Mutating a nanobody against a Chloroflexota DUF4157 protein

The target was a DUF4157 domain-containing protein from Chloroflexota.

Target sequence: MQKNWIGNIPNANLKDYQRGRLYSAEEACLWGELEILSPKQVEDIIYKISQWAEINPPKLILEGNSIAYATADTICLPIPITRTMLFVAHEMSHVINYNGKNADHHGKYFAGTYLDVVKEFVAENTYYNLKKTFDFYKVKYFK

Starting nanobody, numbered sequentially rather than by an antibody scheme: EVQLVESGGGVVQPGGSLRLSCVASRITFPALLMAWYRQTPGNQRDWLATILIGGNSVYADSVKGRFTVSRDNAKNTVYLQMNSLRPEDTALYYCRDVYDGYWGQGTLVTVSS

Co-folded model of the target and the binder:
């Protein structure tokens, strides 16, 4: 699973120049009372996001010693912190991005998709907070 | 190129306590999401706890109430306070960078009578 990480991701050689800044921005939004979703809740939200984005729902993996990741058809959430709404939105934004024309890992198209998913499925205030931290950490996003 | 170094392992009697440390260096951004795992011989590494930069934490049921994770962000250091230790807590303990998956080399904890 982890050994196939790069090989299962479209445009694997494309530079991922803002990955670190994006991680900093999203962790700043993880403050406080994060609810860990059950496996059923994770499956349900993945399905809803997939319908909204008009893509096939990815295969869900909830175990193993990999990091959290996504490909065009797989999402892995191996430890409880990765099963929060924001983490699920992050990984589903990869699934959406990798099924589209502008797959850019954590680039501006990913970041724009992430904001859209958060706005639609997480909360309006979380969306504004994430947008604020994107601006603070200089994360570029297409809108 | 993240480098994680665990320390503080050793031999302790059942019921005793130990405090493990993990220092992160060569990091291109702050050590954000950090986790503790442990591994017994012949088994996969087991997740124990995760801590956010702000200090909020999540624990595995097997250690909840006995182990506490904390951090000192000024020192890029994460701690695991282990209390009420049992022989089954004997393991190699690792810290891990959750986002990029880097592991430390581990620090050995032996709980023996």
């Amino acid at each position: 699973m982890q050994k196939n990480w790069i090989g299962n991701i479209p445009n694997a050689n494309l530079k991922d120049y803002q990955r670190g800044r994006l991680y900093s921005a999203e962790e700043a939004c993880l403050w406080g009372e994060l609810e860990i979703l059950s496996p059923k809740q994770v499956e349900d939200i993945i399905y809803k996001i997939s319908q909204w984005a008009e893509i096939n729902p990815p295969k869900l993996i909830l175990e193993g010693n990999s990091i959290a990741y996504a490909t065009a058809d797989t999402i892995c959430l191996p430890i409880p912190i990765t099963r929060t709404m924001l983490f699920v939105a992050h990984e589903m934004s990869h699934v959406i991005n990798y099924n589209g024309k502008n797959a850019d890992h954590h680039g501006k198209y990913f970041a724009g998709t992430y904001l859209d998913v958060v706005k639609e499925f997480v909360a309006e205030n979380t969306y504004y907070n994430l947008k604020k931290t994107f601006d603070f950490y200089k994360v570029k996003y297409f809108k | 190129e993240v480098q994680l170094v665990e320390s503080g392992g050793g031999v302790v009697q059942p019921g005793g306590s130990l405090r493990l440390s993990c220092v992160a260096s060569r990091i291109t951004f702050p050590a954000l999401l950090m986790a503790w795992y442990r591994q017994t011989p012949g088994n996969q590494r087991d997740w124990l706890a995760t801590i956010l930069i702000g200090g909020n934490s999540v624990y595995a049921d097997s250690v909840k109430g006995r182990f506490t994770v904390s951090r000192d962000n000024a020192k890029n250091t994460v701690y695991l306070q282990m209390n009420s230790l049992r022989p089954e807590d004997t393991a190699l303990y690792y810290c891990r960078d959750v986002y990029d998956g880097y592991w430390g080399q581990g620090t050995l904890v032996t709980v023996s009578s």

Every structure and every effect on binding described here came from computation, and none was measured in an experiment.

The first candidate carried N56Y in the nanobody's CDR2, where the asparagine only grazed target W31 and G32. By the model it was more likely to bind, and it became the current lead. The tyrosine rested against target L34, although binder Y99 lost its hydrogen bond to target E26. The larger ring probably reached a nonpolar surface that asparagine could not cover.

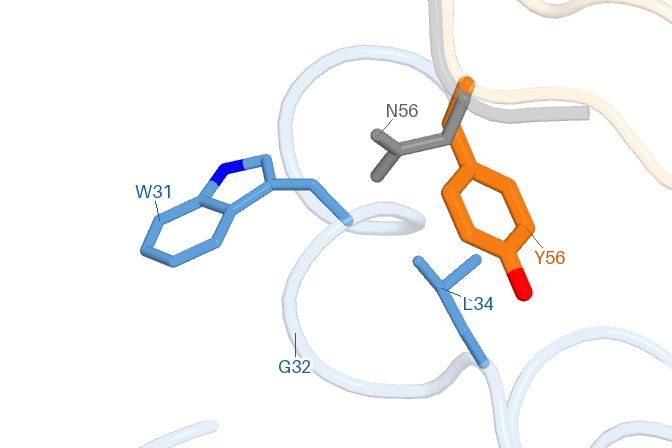
N56Y near target W31, G32 and L34, with the old side chain gray, the new one orange and target residues blue. Throughout, dashed lines are the polar contacts of just the one model drawn; the discussion ignores those that don't recur across predictions.

L32M changed a CDR1 leucine that lay against Y23 and E27 on a target helix. The model judged this candidate far less likely to bind. Methionine kept only a faint contact with target E27, suggesting that a flexible, unbranched chain fitted this surface less well than leucine.

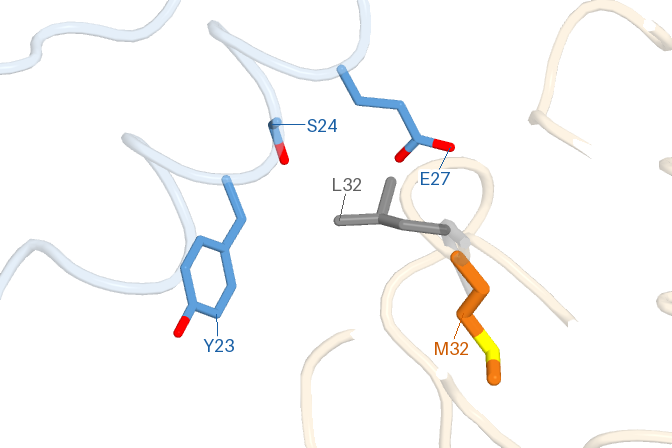
L32M beside target Y23, S24 and E27.

Also in CDR1, A31L replaced an alanine that had no lasting contact with the target. Binding became more likely in the model, and the mutation joined N56Y in the current lead. Leucine made no steady contact either, but binder L33 now met target I81. An indirect effect on the loop was possible, though the contacts did not establish a cause.

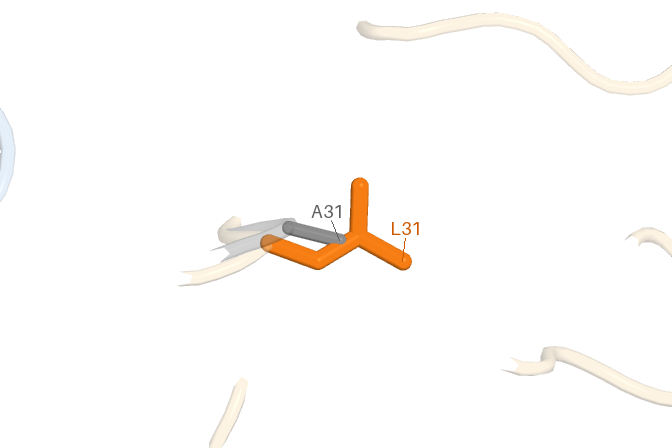
A31L, with no target residue near enough to be drawn.

I53L altered a CDR2 residue that leaned on target E27 and made a backbone hydrogen bond to it. The candidate was about as likely to bind as the current lead, by the model, and was not kept. Leucine preserved both interactions, which may explain the tolerance, although binder L33 and L52 lost contacts with target E27.

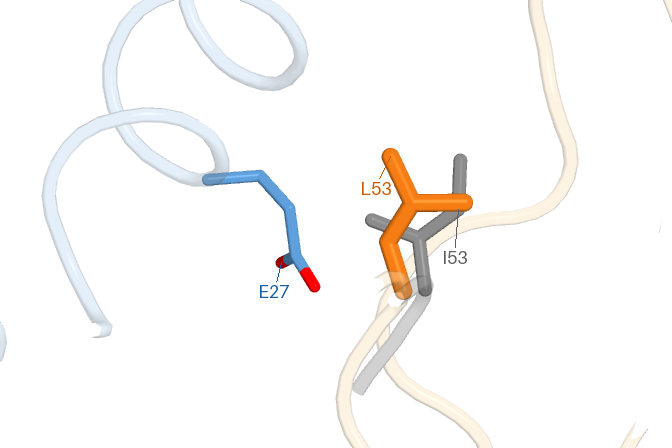
I53L next to target E27.

In CDR3, G101Y put a ring where glycine had only brushed target I67. Predicted binding became far less likely. The tyrosine reached target N4 and W5, while binder L32 left target S24 and binder L33 and Y99 lost their hydrogen bonds to target E27. Accommodating the ring may have shifted the nanobody away from that helix.

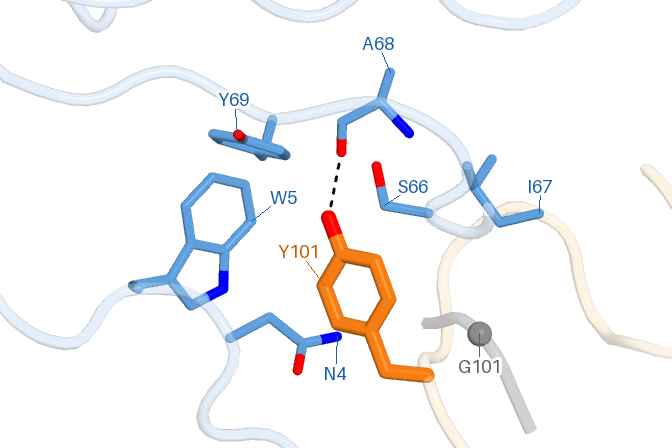
G101Y among target N4, W5, S66, I67, A68 and Y69.

G54Y replaced a CDR2 glycine that lightly touched target W31. The modelled likelihood of binding was essentially unchanged, so glycine stayed. The tyrosine lay against target E27, A28 and W31 and hydrogen-bonded to the backbone of E27. Why these added contacts brought no benefit was unclear.

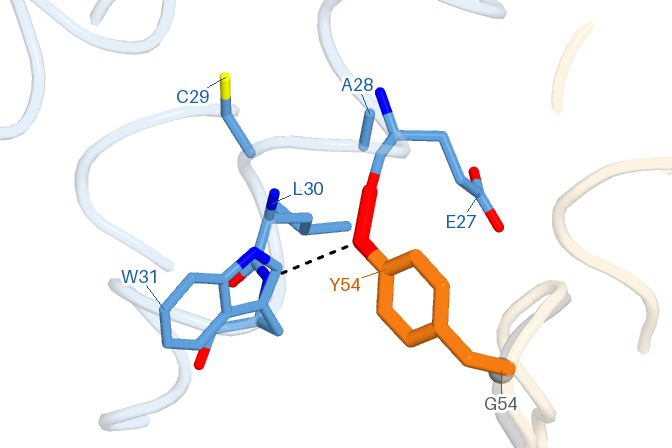
G54Y alongside target residues E27 through W31.

L32Y returned to the CDR1 leucine, which in the current lead touched target Y23, S24 and E27. This candidate was far less likely to bind, by the model. Tyrosine kept those neighbors and added a hydrogen bond to S24, but binder L33 lost its backbone hydrogen bond to target E27, and binder L52 came away from target E27 and L30. Together with L32M, this suggested that the site suited leucine's particular size and shape.

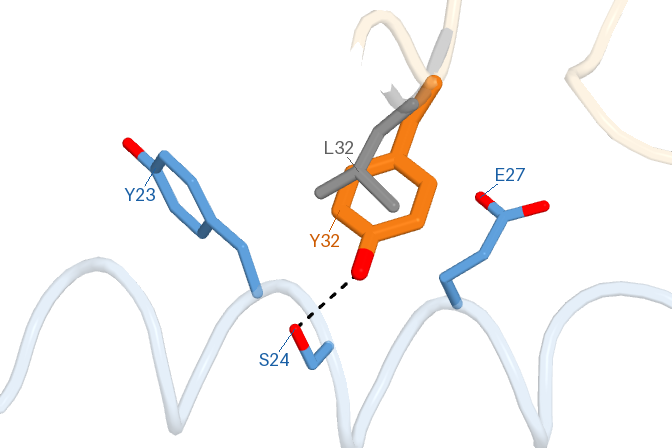
L32Y with target Y23, S24 and E27.

T50E introduced an acid in CDR2, where threonine sat against target I81. The model made binding far less likely. It could not place the nanobody reliably, so no new contacts could be read. One plausible cause was the cost of burying a charged group against a hydrophobic side chain.

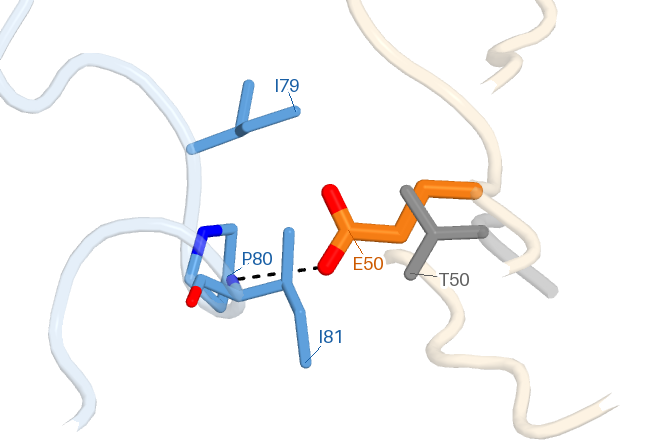
T50E near target I79, P80 and I81.

R96T shortened a CDR3 arginine that hydrogen-bonded to the backbone of target N65 and S66. The result was a candidate far less likely to bind in the model. Threonine only skimmed target I67, and contacts gained elsewhere, including a hydrogen bond from binder D100 to target Y23, did not compensate. Arginine's reach and hydrogen-bond donors probably anchored this target loop.

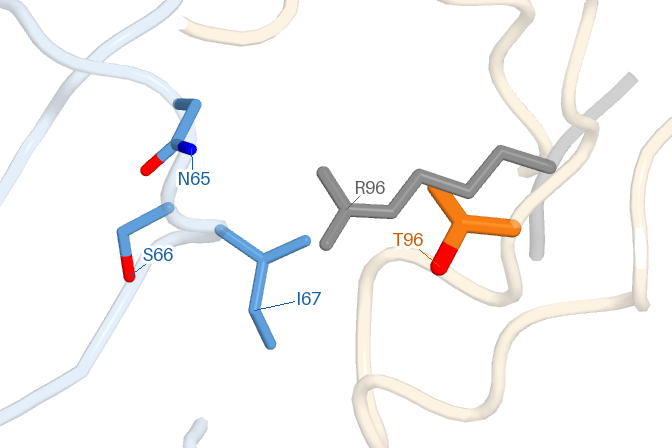
R96T beside target N65, S66 and I67.

Y99R exchanged a CDR3 tyrosine that rested on target Y23 and F87 and hydrogen-bonded to target E27. By the model, the candidate was more likely to bind, and it became the current lead, retaining N56Y and A31L. Arginine still touched both rings and formed salt bridges with target E26 and E27. Nearby contacts shifted: binder L52 took over from L33 against target F87, and binder Y56 gained contact with target E33 and a hydrogen bond to the backbone of target L34. A long, positively charged side chain seemed well matched to this mixed aromatic and acidic patch.

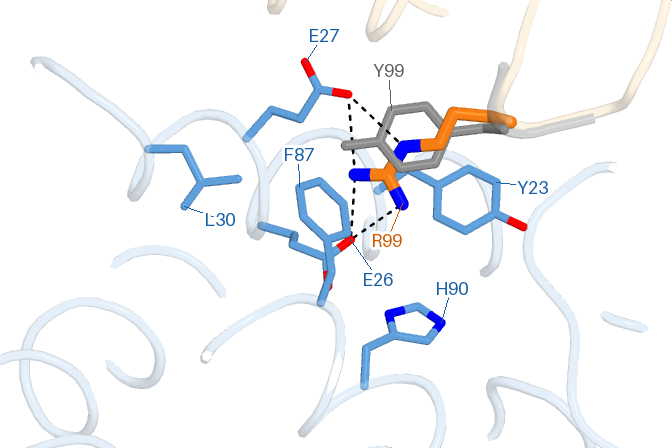
Y99R among target Y23, E26, E27, L30, F87 and H90.

L33I rearranged the branching of a CDR1 leucine that touched target I81 and made a backbone hydrogen bond to target E27. The model rated it less likely to bind. Isoleucine lost both interactions and met target F87 instead. Branching closer to the backbone may have changed how the loop sat.

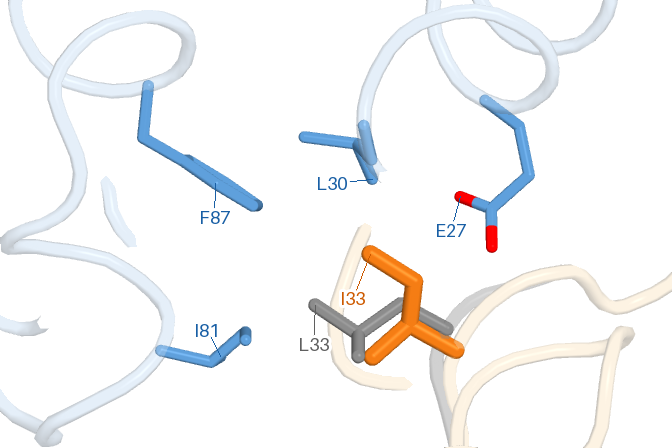
L33I with target E27, L30, I81 and F87.

L33R placed a positive charge at the same position, where leucine contacted target E27 and I81. Binding was far less likely, according to the model. Arginine kept the backbone hydrogen bond, touched target F87 and formed salt bridges with target E26 and E27. However, it gave up I81, and binder L52 lost target E27 and F87. It may have crowded a patch that binder R99 already served.

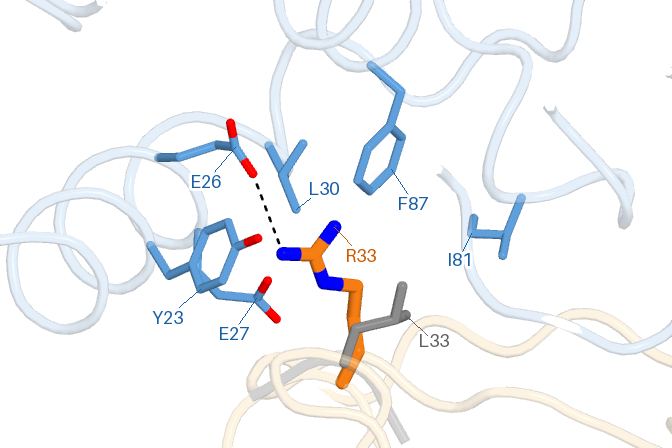
L33R among target Y23, E26, E27, L30, I81 and F87.

In CDR2, L52K replaced a leucine nestled against target E27, L30 and F87. This candidate came out far less likely to bind by the model. Lysine formed a salt bridge with target E27 and touched target I81, but left L30 and F87. The charge pair apparently could not make up for the lost hydrophobic fit.

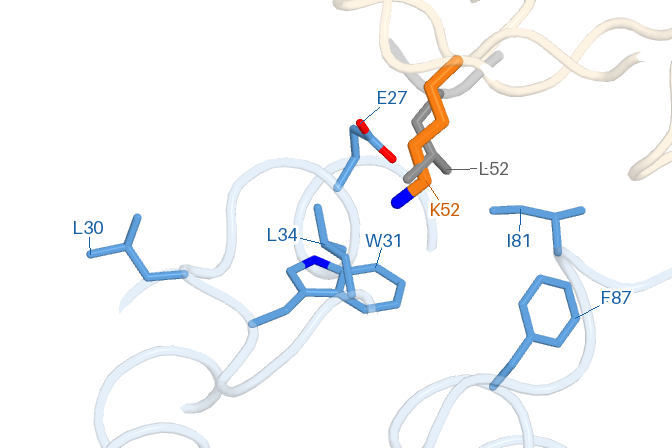
L52K near target E27, L30, W31, L34, I81 and F87.

R99L substituted leucine for the arginine that lay on target Y23 and F87 and paired with target E26 and E27. The computed likelihood of binding fell sharply. No dependable arrangement of the complex emerged, but a shorter, uncharged side chain would presumably have left those acids without their partner.

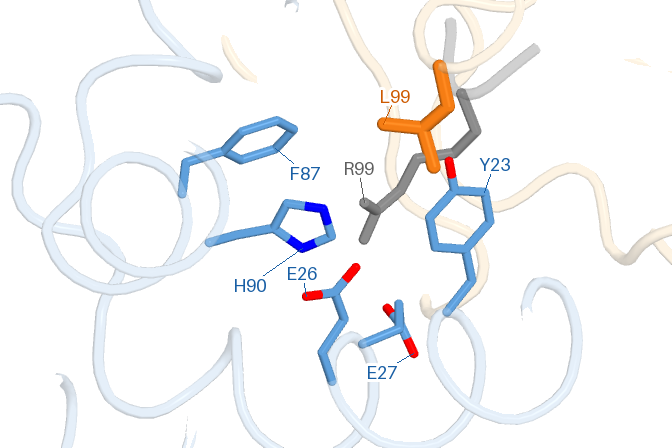
R99L with target Y23, E26, E27, F87 and H90.

L52N put a small polar amide in place of the leucine touching target E27, L30 and F87. In the model, it was less likely to bind. Asparagine scarcely reached E27 and L30, and binder R99 lost its salt bridge to target E27. As with lysine, the likely problem was the loss of a nonpolar surface facing target L30 and F87.

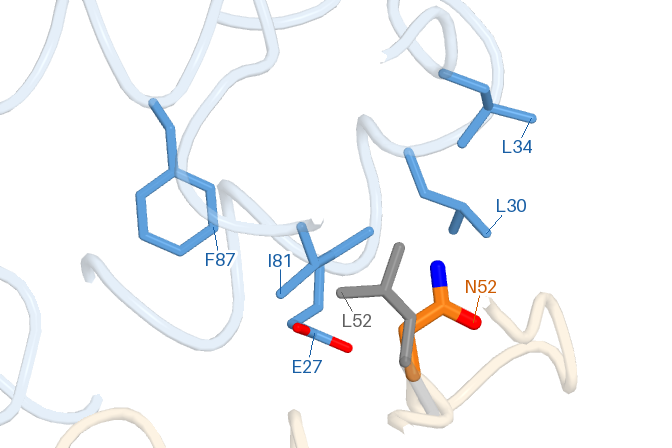
L52N beside target E27, L30, L34, I81 and F87.

L33N made the same exchange in CDR1, where leucine had its contact with target I81 and its backbone hydrogen bond to target E27. The model found this candidate far less likely to bind. Asparagine hydrogen-bonded to E27 but lost I81, while binder L52 left target E27 and F87. Every replacement for binder L33 had given up its I81 contact and disturbed binder L52, suggesting that these leucines fitted as a unit.

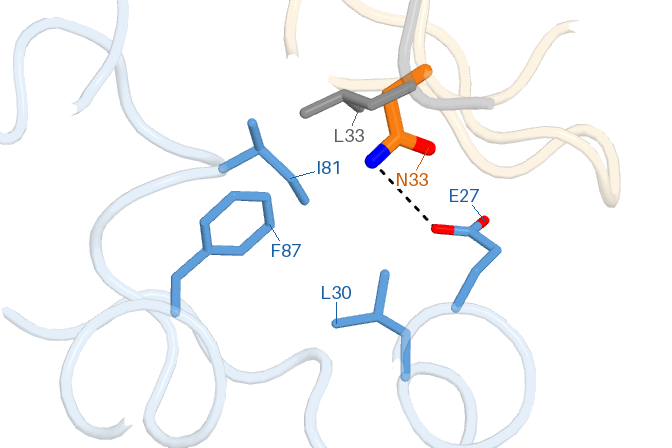
L33N near target E27, L30, I81 and F87.

R99P put proline in place of the CDR3 arginine spanning target Y23, E26, E27 and F87. Binding was predicted to be far less likely, and the model settled on no trustworthy placement. As with R99L, the loss of charge and reach was the probable cause, and proline may also have constrained the loop.

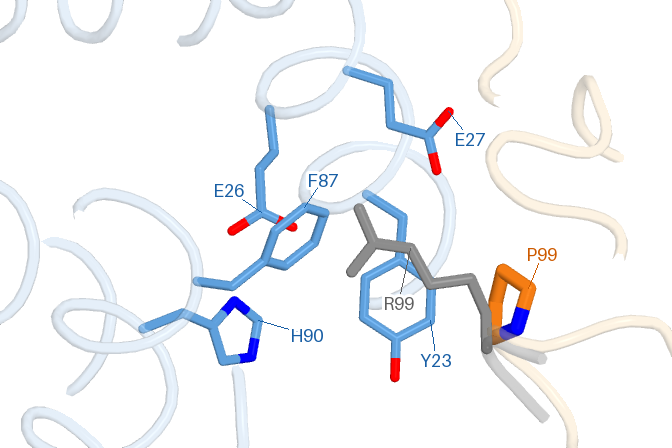
R99P laid onto the earlier design's pose, with target Y23, E26, E27, F87 and H90.

The best design overall combined A31L, N56Y and Y99R. By the model it was far more likely to bind than the starting nanobody, and its interface was predicted with confidence.

Final sequence: EVQLVESGGGVVQPGGSLRLSCVASRITFPLLLMAWYRQTPGNQRDWLATILIGGYSVYADSVKGRFTVSRDNAKNTVYLQMNSLRPEDTALYYCRDVRDGYWGQGTLVTVSS

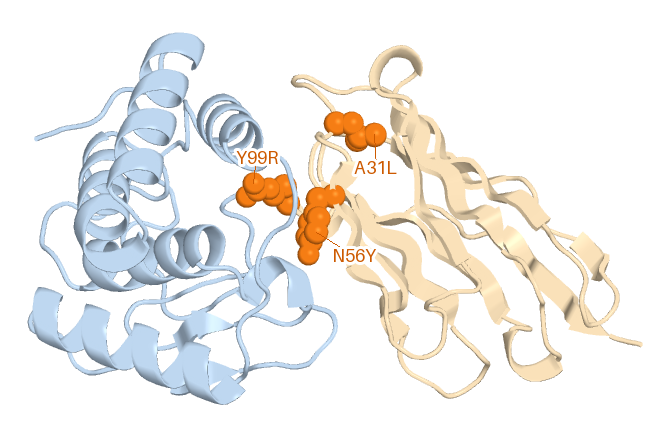
The whole final complex, with the target pale blue, the binder pale orange and the side chains that differ from the start as orange spheres.

The predictions favored a binder gathered around target Y23, E26 and E27 and the neighboring hydrophobic residues L30, I81 and F87. On the binder, they favored arginine at 99 to lie on the rings and pair with the acids, arginine at 96 to reach the backbone of target N65 and S66, and tyrosine at 56 to cover target L34. Leucine was preferred over every alternative tried at binder positions 32, 33 and 52, and threonine over glutamate at 50. Leucine at 31 helped without steady contact, while 53 accepted leucine and 54 accepted tyrosine with no clear gain.

The changes to avoid, by the same predictions, were charged or amide side chains at binder 33 and 52, an acid at 50, altered shapes at 32 and 33, a bulky ring at 101, and removal of the arginine at 96 or 99. New salt bridges and hydrogen bonds were not enough on their own, and the model generally favored them only where the surrounding nonpolar fit survived.